Researcher: The target is a SUI1 domain-containing protein from leotiomyceta, possibly just one domain of it: MSIENLKTFDPFAEADEDTGETKQSQNYIHIRIQQRNGRKTLTTVQGLPKKFDQKKILKVIKKKFACNGTIVSDTEMGDVIQLQGDQRKDVQEFLTDKKEGLELDVKTIKVHGF

The starting binder is a nanobody: EVQLLESGGGEVQPGGSLRLSCAASGFTFSDAAMSWYRQAPGKQREWVSTINLFGATKYAESVKGRFTISRDNAKNTLYLQMSSLRAEDTAVYYCAKGSGDGRRLPVVESDFDYWGQGTLVTVKP

Co-folded model of the target and the binder:
Amino acid sequence: MSIENLKTFDPFAEADEDTGETKQSQNYIHIRIQQRNGRKTLTTVQGLPKKFDQKKILKVIKKKFACNGTIVSDTEMGDVIQLQGDQRKDVQEFLTDKKEGLELDVKTIKVHGF
Amino acid sequence: EVQLLESGGGEVQPGGSLRLSCAASGFTFSDAAMSWYRQAPGKQREWVSTINLFGATKYAESVKGRFTISRDNAKNTLYLQMSSLRAEDTAVYYCAKGSGDGRRLPVVESDFDYWGQGTLVTVKP
């Protein structure tokens, strides 16, 4: 049997982030989904710079995406926004929106599980 | 009554740093977009930076990389951290409150309805 490490070639930076590479991943905003057996999908947003008011952000995006959500504190990852459903696209659009969003550079955002 | 009171101005040498504060009252500070403007002698008032209710920011090209706008919603206070100051930064600096939806990042004077009296920053020649 020749099952090897499936380190697949990936020309995109996302592959490095999927393996937990230690480059500059601490400076990225990570958007992930978690799917649980028989339960609703969750979207998490980790690594928002401290200058942002996550409570205000959550209040707005819950209404905009018509979903439930909360902020969960973690000693290592800091505060993490948790949204009900697969909100990855809508979150990325909000984070990068230059008119009514956060005007973040798309290069600072890693969207996982696509 | 909306009040905006700037402080922290003064004299500084070229290359120096200074932090301006704007104490706000009379409105829900945390829901408003806030801005700094400046006016050099004999010049029109010019936009410096804006911060919205989320903490997103915009900067004039002339100050990018040198100035940082921030807010402390618990203290109802807007800040401008200035570094690498130059002679052309000499001006009266004004704090301004946005009139519309605090989610926007306004940059034109007509989008601001209340202004402070200003604080003078002088960068010595």

How does it sit, numbering each chain sequentially rather than by an antibody scheme?

Modeller: All structures and changes in binding here are predictions, not measurements. In the binder's CDR2 loop, Phe54 lies against the target's Lys56, Ile57, Val60, Phe94 and Leu102, and its backbone hydrogen-bonds to that of target Asp53. Around it, binder Asp31 and Lys58 form salt bridges with target Lys56 and Glu103, respectively, and binder Thr57 hydrogen-bonds to target Lys51. CDR3 rests on target Val60 and Glu103. This is our initial baseline.

Researcher: In the binder's CDR1, what about serine 30 to methionine? The serine only grazes target Lys56.

Modeller: Computed binding goes down sharply. The design has no reliable pose, so contacts cannot explain why such a marginal position matters.

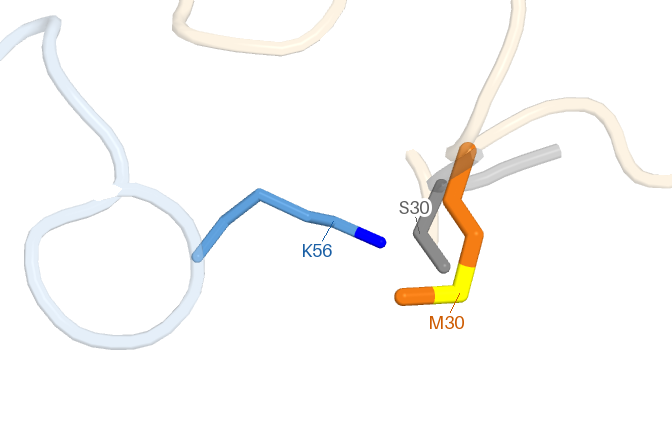
Serine 30 to methionine beside target Lys56, with the old side chain gray, the new one orange and the target blue. Dashes in these pictures mark polar contacts in a single prediction; the text counts only contacts that most of the models share.

Researcher: Take aspartate 31 to glycine with leucine 105 to valine. The aspartate pairs with target Lys56, and the leucine leans on target Glu103.

Modeller: That design is predicted to bind more weakly, and its placement is uncertain. Glycine cannot make the salt bridge and valine has less reach than leucine, so either edit could be responsible.

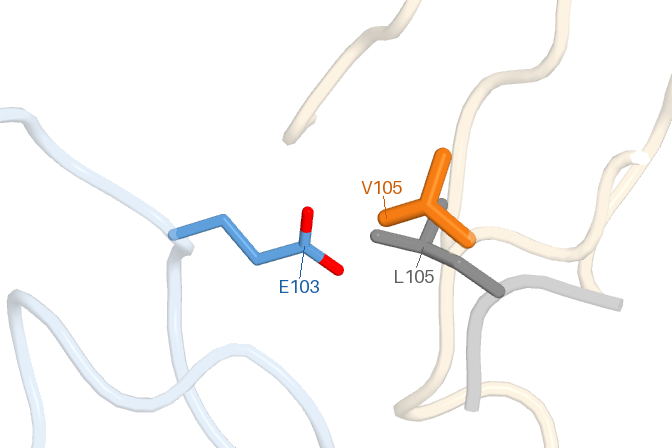
Leucine 105 to valine, shown with target Glu103.

Researcher: Back at the light contact with target Lys56, how does serine 30 to tyrosine fare?

Modeller: Computed binding goes down, though less than with methionine. No dependable pose emerges, but the two results suggest that this spot suits a small side chain better than a bulky, uncharged one.

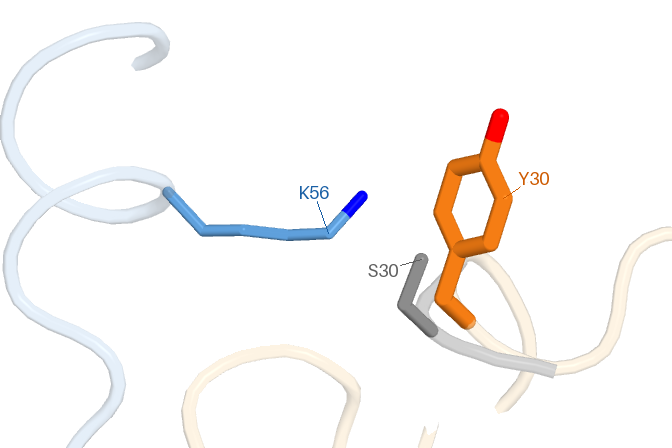
Serine 30 to tyrosine, next to target Lys56.

Researcher: And asparagine 52 to threonine, in CDR2? The asparagine just brushes target Gly101.

Modeller: The prediction is weaker binding, without a trustworthy structure. Threonine branches close to the backbone and might disturb the loop's shape, but that is conjecture.

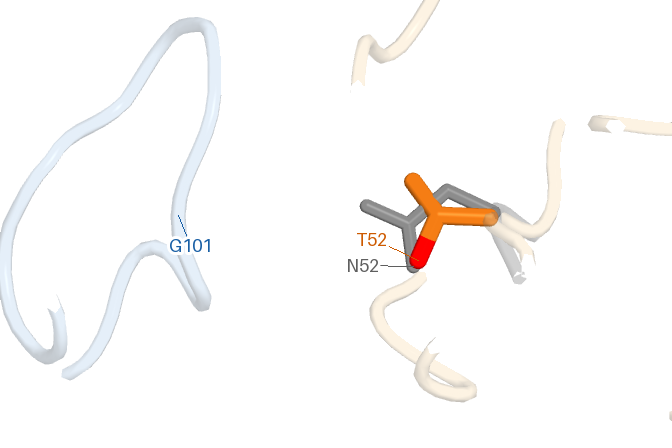
Asparagine 52 to threonine, near target Gly101.

Researcher: What about alanine 56 to arginine together with arginine 103 to tyrosine? The alanine touches target Leu102, and the CDR3 arginine touches target Val60.

Modeller: Together they bring computed binding down. One adds length and charge, while the other trades a charge for a ring. With the pose unresolved, their effects cannot be separated.

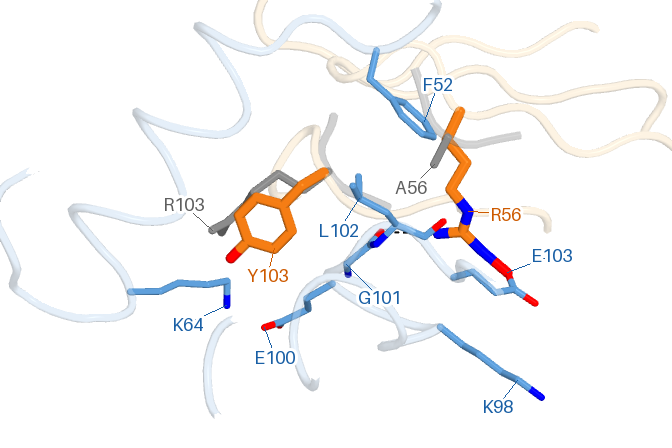
Alanine 56 to arginine and arginine 103 to tyrosine, among target residues including Phe52, Glu100, Leu102 and Glu103.

Researcher: Consider phenylalanine 54 to glutamate with glycine 55 to tryptophan. The ring sits among target Ile57, Val60, Phe94 and Leu102, while the glycine skims target Lys51 and Phe52.

Modeller: This design is predicted to bind far more weakly and cannot be placed with confidence. Burying a charge in that greasy patch is probably costly, and tryptophan may not fit where glycine did.

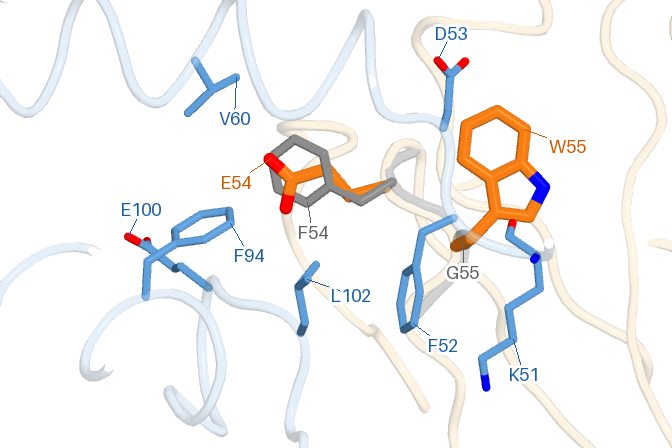
Phenylalanine 54 to glutamate and glycine 55 to tryptophan, laid onto the earlier pose near target Lys51, Phe52, Val60, Phe94 and Leu102.

Researcher: At the same patch, what does phenylalanine 54 to tyrosine do alone?

Modeller: It lowers computed binding. There is no firm pose, but the only addition is a hydroxyl, so the patch may lack the room or a hydrogen-bond partner for it.

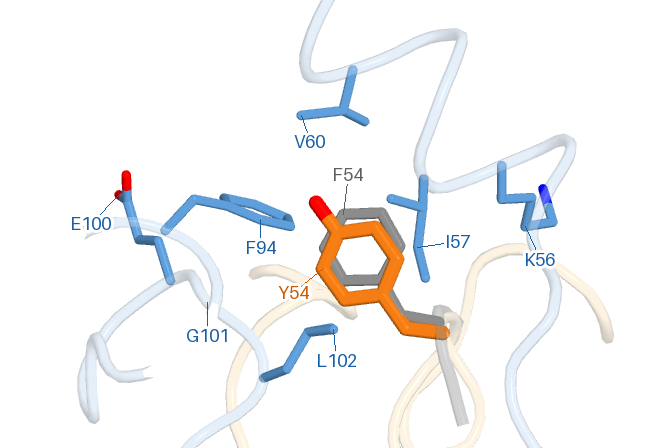
Phenylalanine 54 to tyrosine, with target residues including Ile57, Val60, Phe94 and Leu102.

Researcher: Next door is leucine 53 to aspartate. The leucine lies along target Lys56.

Modeller: Much weaker binding is predicted, with no settled pose. An acid might seem a natural partner for lysine, but lysine also has a long hydrocarbon stem, and this position probably serves to cover it.

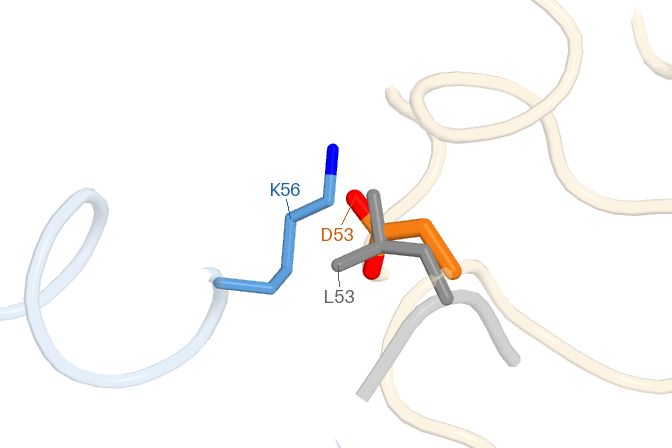
Leucine 53 to aspartate, beside target Lys56.

Researcher: How about serine 30 to glutamate with arginine 104 to glutamine? The old residues scarcely reach target Lys56 and Lys99, respectively.

Modeller: Computed binding is essentially unchanged, so the starting design remains the baseline. Binder Glu30 lies against target Lys56 and forms a salt bridge with it, binder Gln104 still only grazes target Lys99, and binder Arg103 picks up target Glu100. The new charge pair may merely offset the cost of a larger residue or of the other edit.

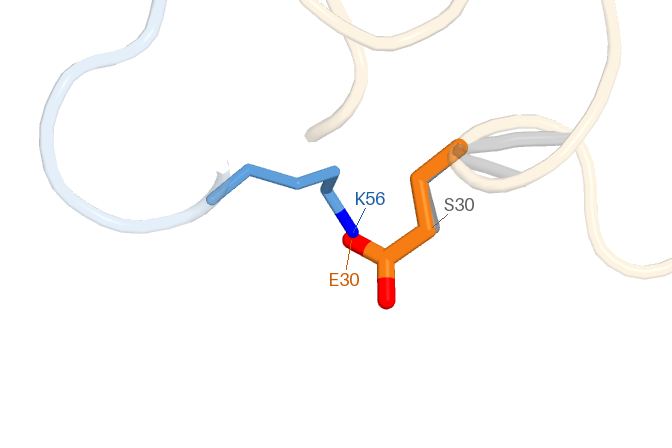
Serine 30 to glutamate at target Lys56, with the old binder laid onto the new pose.

Researcher: What happens with phenylalanine 54 to isoleucine, where the ring meets the target's hydrophobic patch?

Modeller: Computed binding drops steeply, and no pose is convincing. Hydrophobicity alone is apparently insufficient, as a shorter, branched side chain probably cannot fill the space the flat ring does.

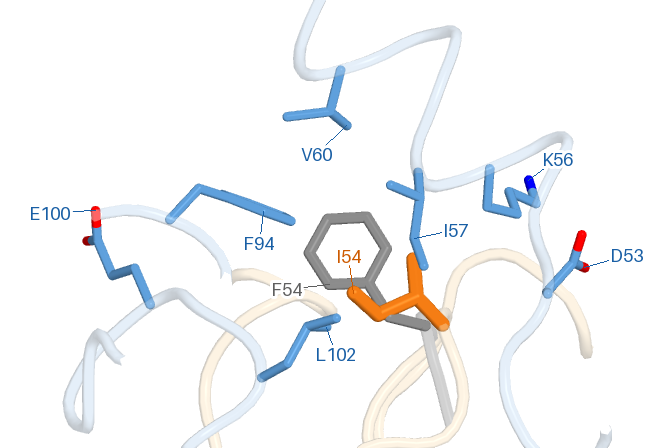
Phenylalanine 54 to isoleucine, laid onto the earlier pose near target Ile57, Val60, Phe94 and Leu102.

Researcher: Take leucine 53 to phenylalanine with threonine 57 to aspartate. The leucine rests on target Lys56, and the threonine hydrogen-bonds to target Lys51.

Modeller: The design is predicted to bind more tightly, and both edits enter the baseline. Binder Phe53 covers target Lys56 and hydrogen-bonds to it through the backbone, while binder Asp57 makes a salt bridge with target Lys51. Target Lys56 loses its bridge to binder Asp31 but gains a bond to the backbone of binder Ser30, and binder Ala56 now meets target Phe52. Broader cover for one lysine and an opposite charge for the other could both help, though neither edit is isolated.

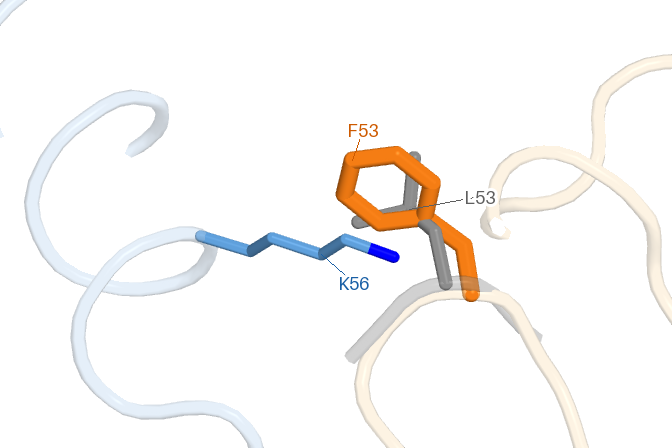
Leucine 53 to phenylalanine, shown with target Lys56.

Researcher: From that baseline, what about serine 30 to tyrosine with phenylalanine 53 to glutamine? Both old residues bond to target Lys56 through their backbones, and the ring also lies against it.

Modeller: Computed binding falls a long way. Both new side chains touch target Lys56, the glutamine hydrogen-bonds to it, and binder Asp31 regains its bridge. However, binder Asp101 comes close to the like-charged target Glu100. That repulsion, the missing ring or the bulk at position 30 may outweigh the gains.

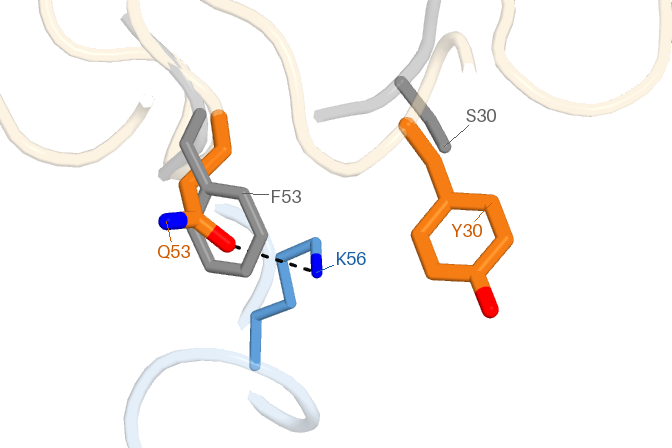
Phenylalanine 53 to glutamine and serine 30 to tyrosine, around target Lys56.

Researcher: And phenylalanine 54 to methionine with arginine 103 to tyrosine? The ring occupies the hydrophobic patch, while the arginine now only skims target Val60 and Gly101.

Modeller: This one is expected to bind more weakly. Methionine keeps all the ring's partners, and the tyrosine meets target Glu100. Among other changes, binder Asp31 recovers its bridge, but binder Phe53 loses its backbone bond and binder Ala56 leaves target Phe52. A flexible chain may fill the patch less snugly than a ring, although the tyrosine could share the blame.

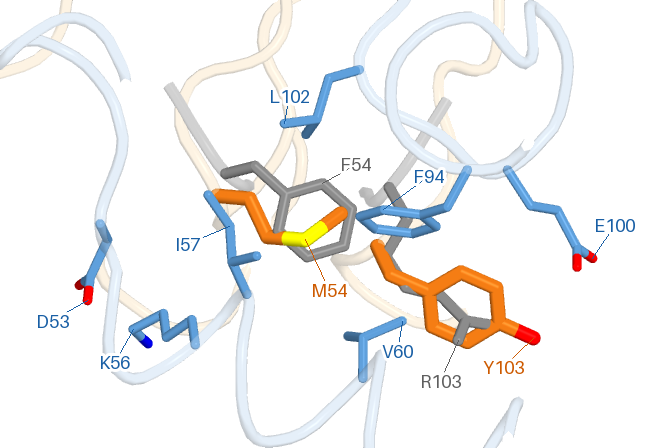
Phenylalanine 54 to methionine and arginine 103 to tyrosine, with target residues including Val60, Phe94, Glu100 and Leu102.

Researcher: What does alanine 56 to arginine do by itself? The alanine currently touches target Phe52 and Leu102.

Modeller: Computed binding goes up, and this becomes the baseline. The arginine keeps both contacts, reaches target Leu104, and hydrogen-bonds to the backbone of target Leu102 and Glu103. The pose shifts, bringing target Lys51 against binder Ile51 and into hydrogen bonds with binder Tyr59 and the backbone of framework Ile69. Arginine probably suits this target loop because its stem covers nonpolar groups while its tip bonds to carbonyls. Its earlier setback may reflect the accompanying tyrosine 103 or the different baseline.

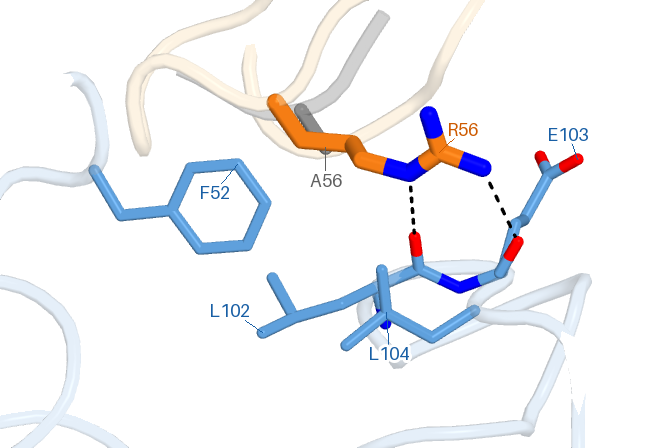
Alanine 56 to arginine, with target Phe52, Leu102, Glu103 and Leu104.

Researcher: How about lysine 58 to arginine? The lysine forms a salt bridge with target Glu103.

Modeller: Binding is predicted to weaken. The bridge survives, but binder Ile51 loses touch with target Lys51. The broader tip may nudge the loop, even though the charge is the same.

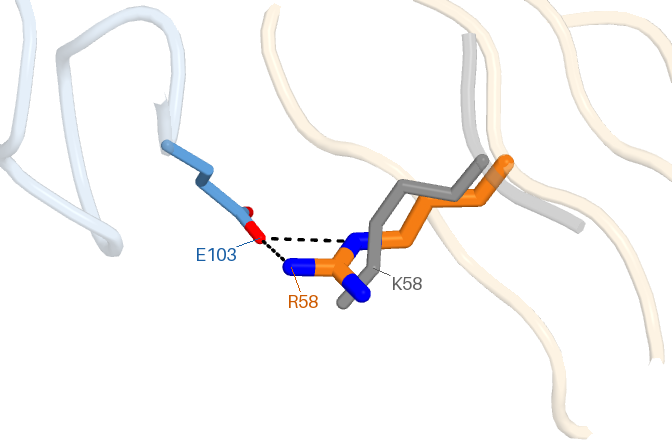
Lysine 58 to arginine, beside target Glu103.

Researcher: And serine 30 to tryptophan, where the serine's backbone bonds to target Lys56?

Modeller: Computed binding goes down. The backbone bond stays and the ring leans on target Lys56, yet binder Ile51 again parts from target Lys51. This fits the idea that uncharged bulk here costs more than it adds.

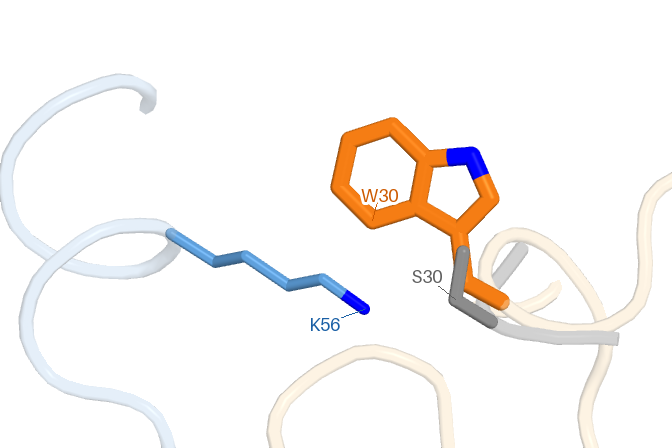
Serine 30 to tryptophan, next to target Lys56.

Researcher: Consider serine 30 to glycine with phenylalanine 54 to valine. The serine has that same backbone bond, and the ring spans the hydrophobic patch.

Modeller: The design is predicted to bind much more weakly. Both positions keep their backbone bonds, but valine reaches only target Lys56 and Ile57, giving up Val60, Phe94 and Leu102. The pose moves, and binder Ile51 and Tyr59 lose target Lys51. The underfilled patch is the likeliest cause, though glycine's flexibility may contribute.

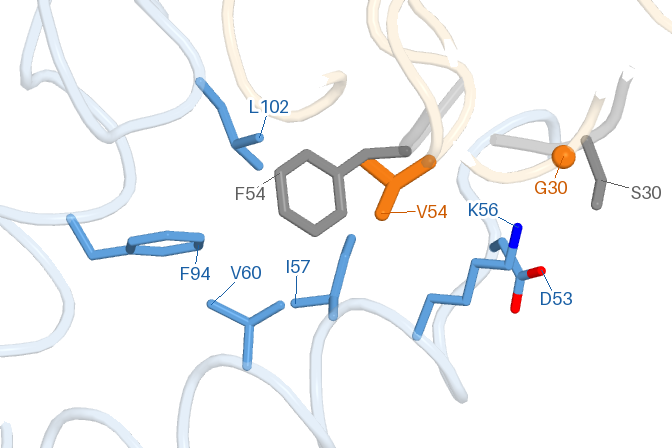
Phenylalanine 54 to valine and serine 30 to glycine, with target Asp53, Lys56, Ile57, Val60, Phe94 and Leu102.

Researcher: Which design comes out best overall?

Modeller: The one carrying leucine 53 to phenylalanine, alanine 56 to arginine and threonine 57 to aspartate: EVQLLESGGGEVQPGGSLRLSCAASGFTFSDAAMSWYRQAPGKQREWVSTINFFGRDKYAESVKGRFTISRDNAKNTLYLQMSSLRAEDTAVYYCAKGSGDGRRLPVVESDFDYWGQGTLVTVKP

It is predicted to bind far more tightly than the start, with moderate confidence in the modelled interface.

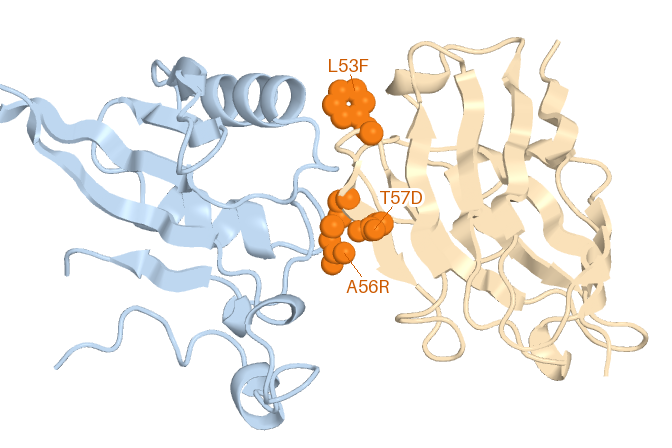
The final complex, with the target pale blue, the binder pale orange and side chains that differ from the start as orange spheres.

Researcher: What does this target want from a binder?

Modeller: The predictions favor an interface carried by CDR2. At its center is binder Phe54, filling the patch formed by target Ile57, Val60, Phe94 and Leu102. Around it they favor a hydrophobic residue such as phenylalanine at binder position 53 to cover target Lys56, arginine at 56 to grip the target's loop backbone, aspartate at 57 facing target Lys51, and lysine at 58 facing target Glu103. The gains at 53 and 57 are supported only as a pair.

They disfavor replacing binder Phe54, even with tyrosine or another hydrophobic residue, as well as polar side chains at 53, uncharged bulk at 30, threonine at 52 and arginine at 58. Extra contacts at the edge do not guarantee tighter predicted binding, so the fit of CDR2 comes first.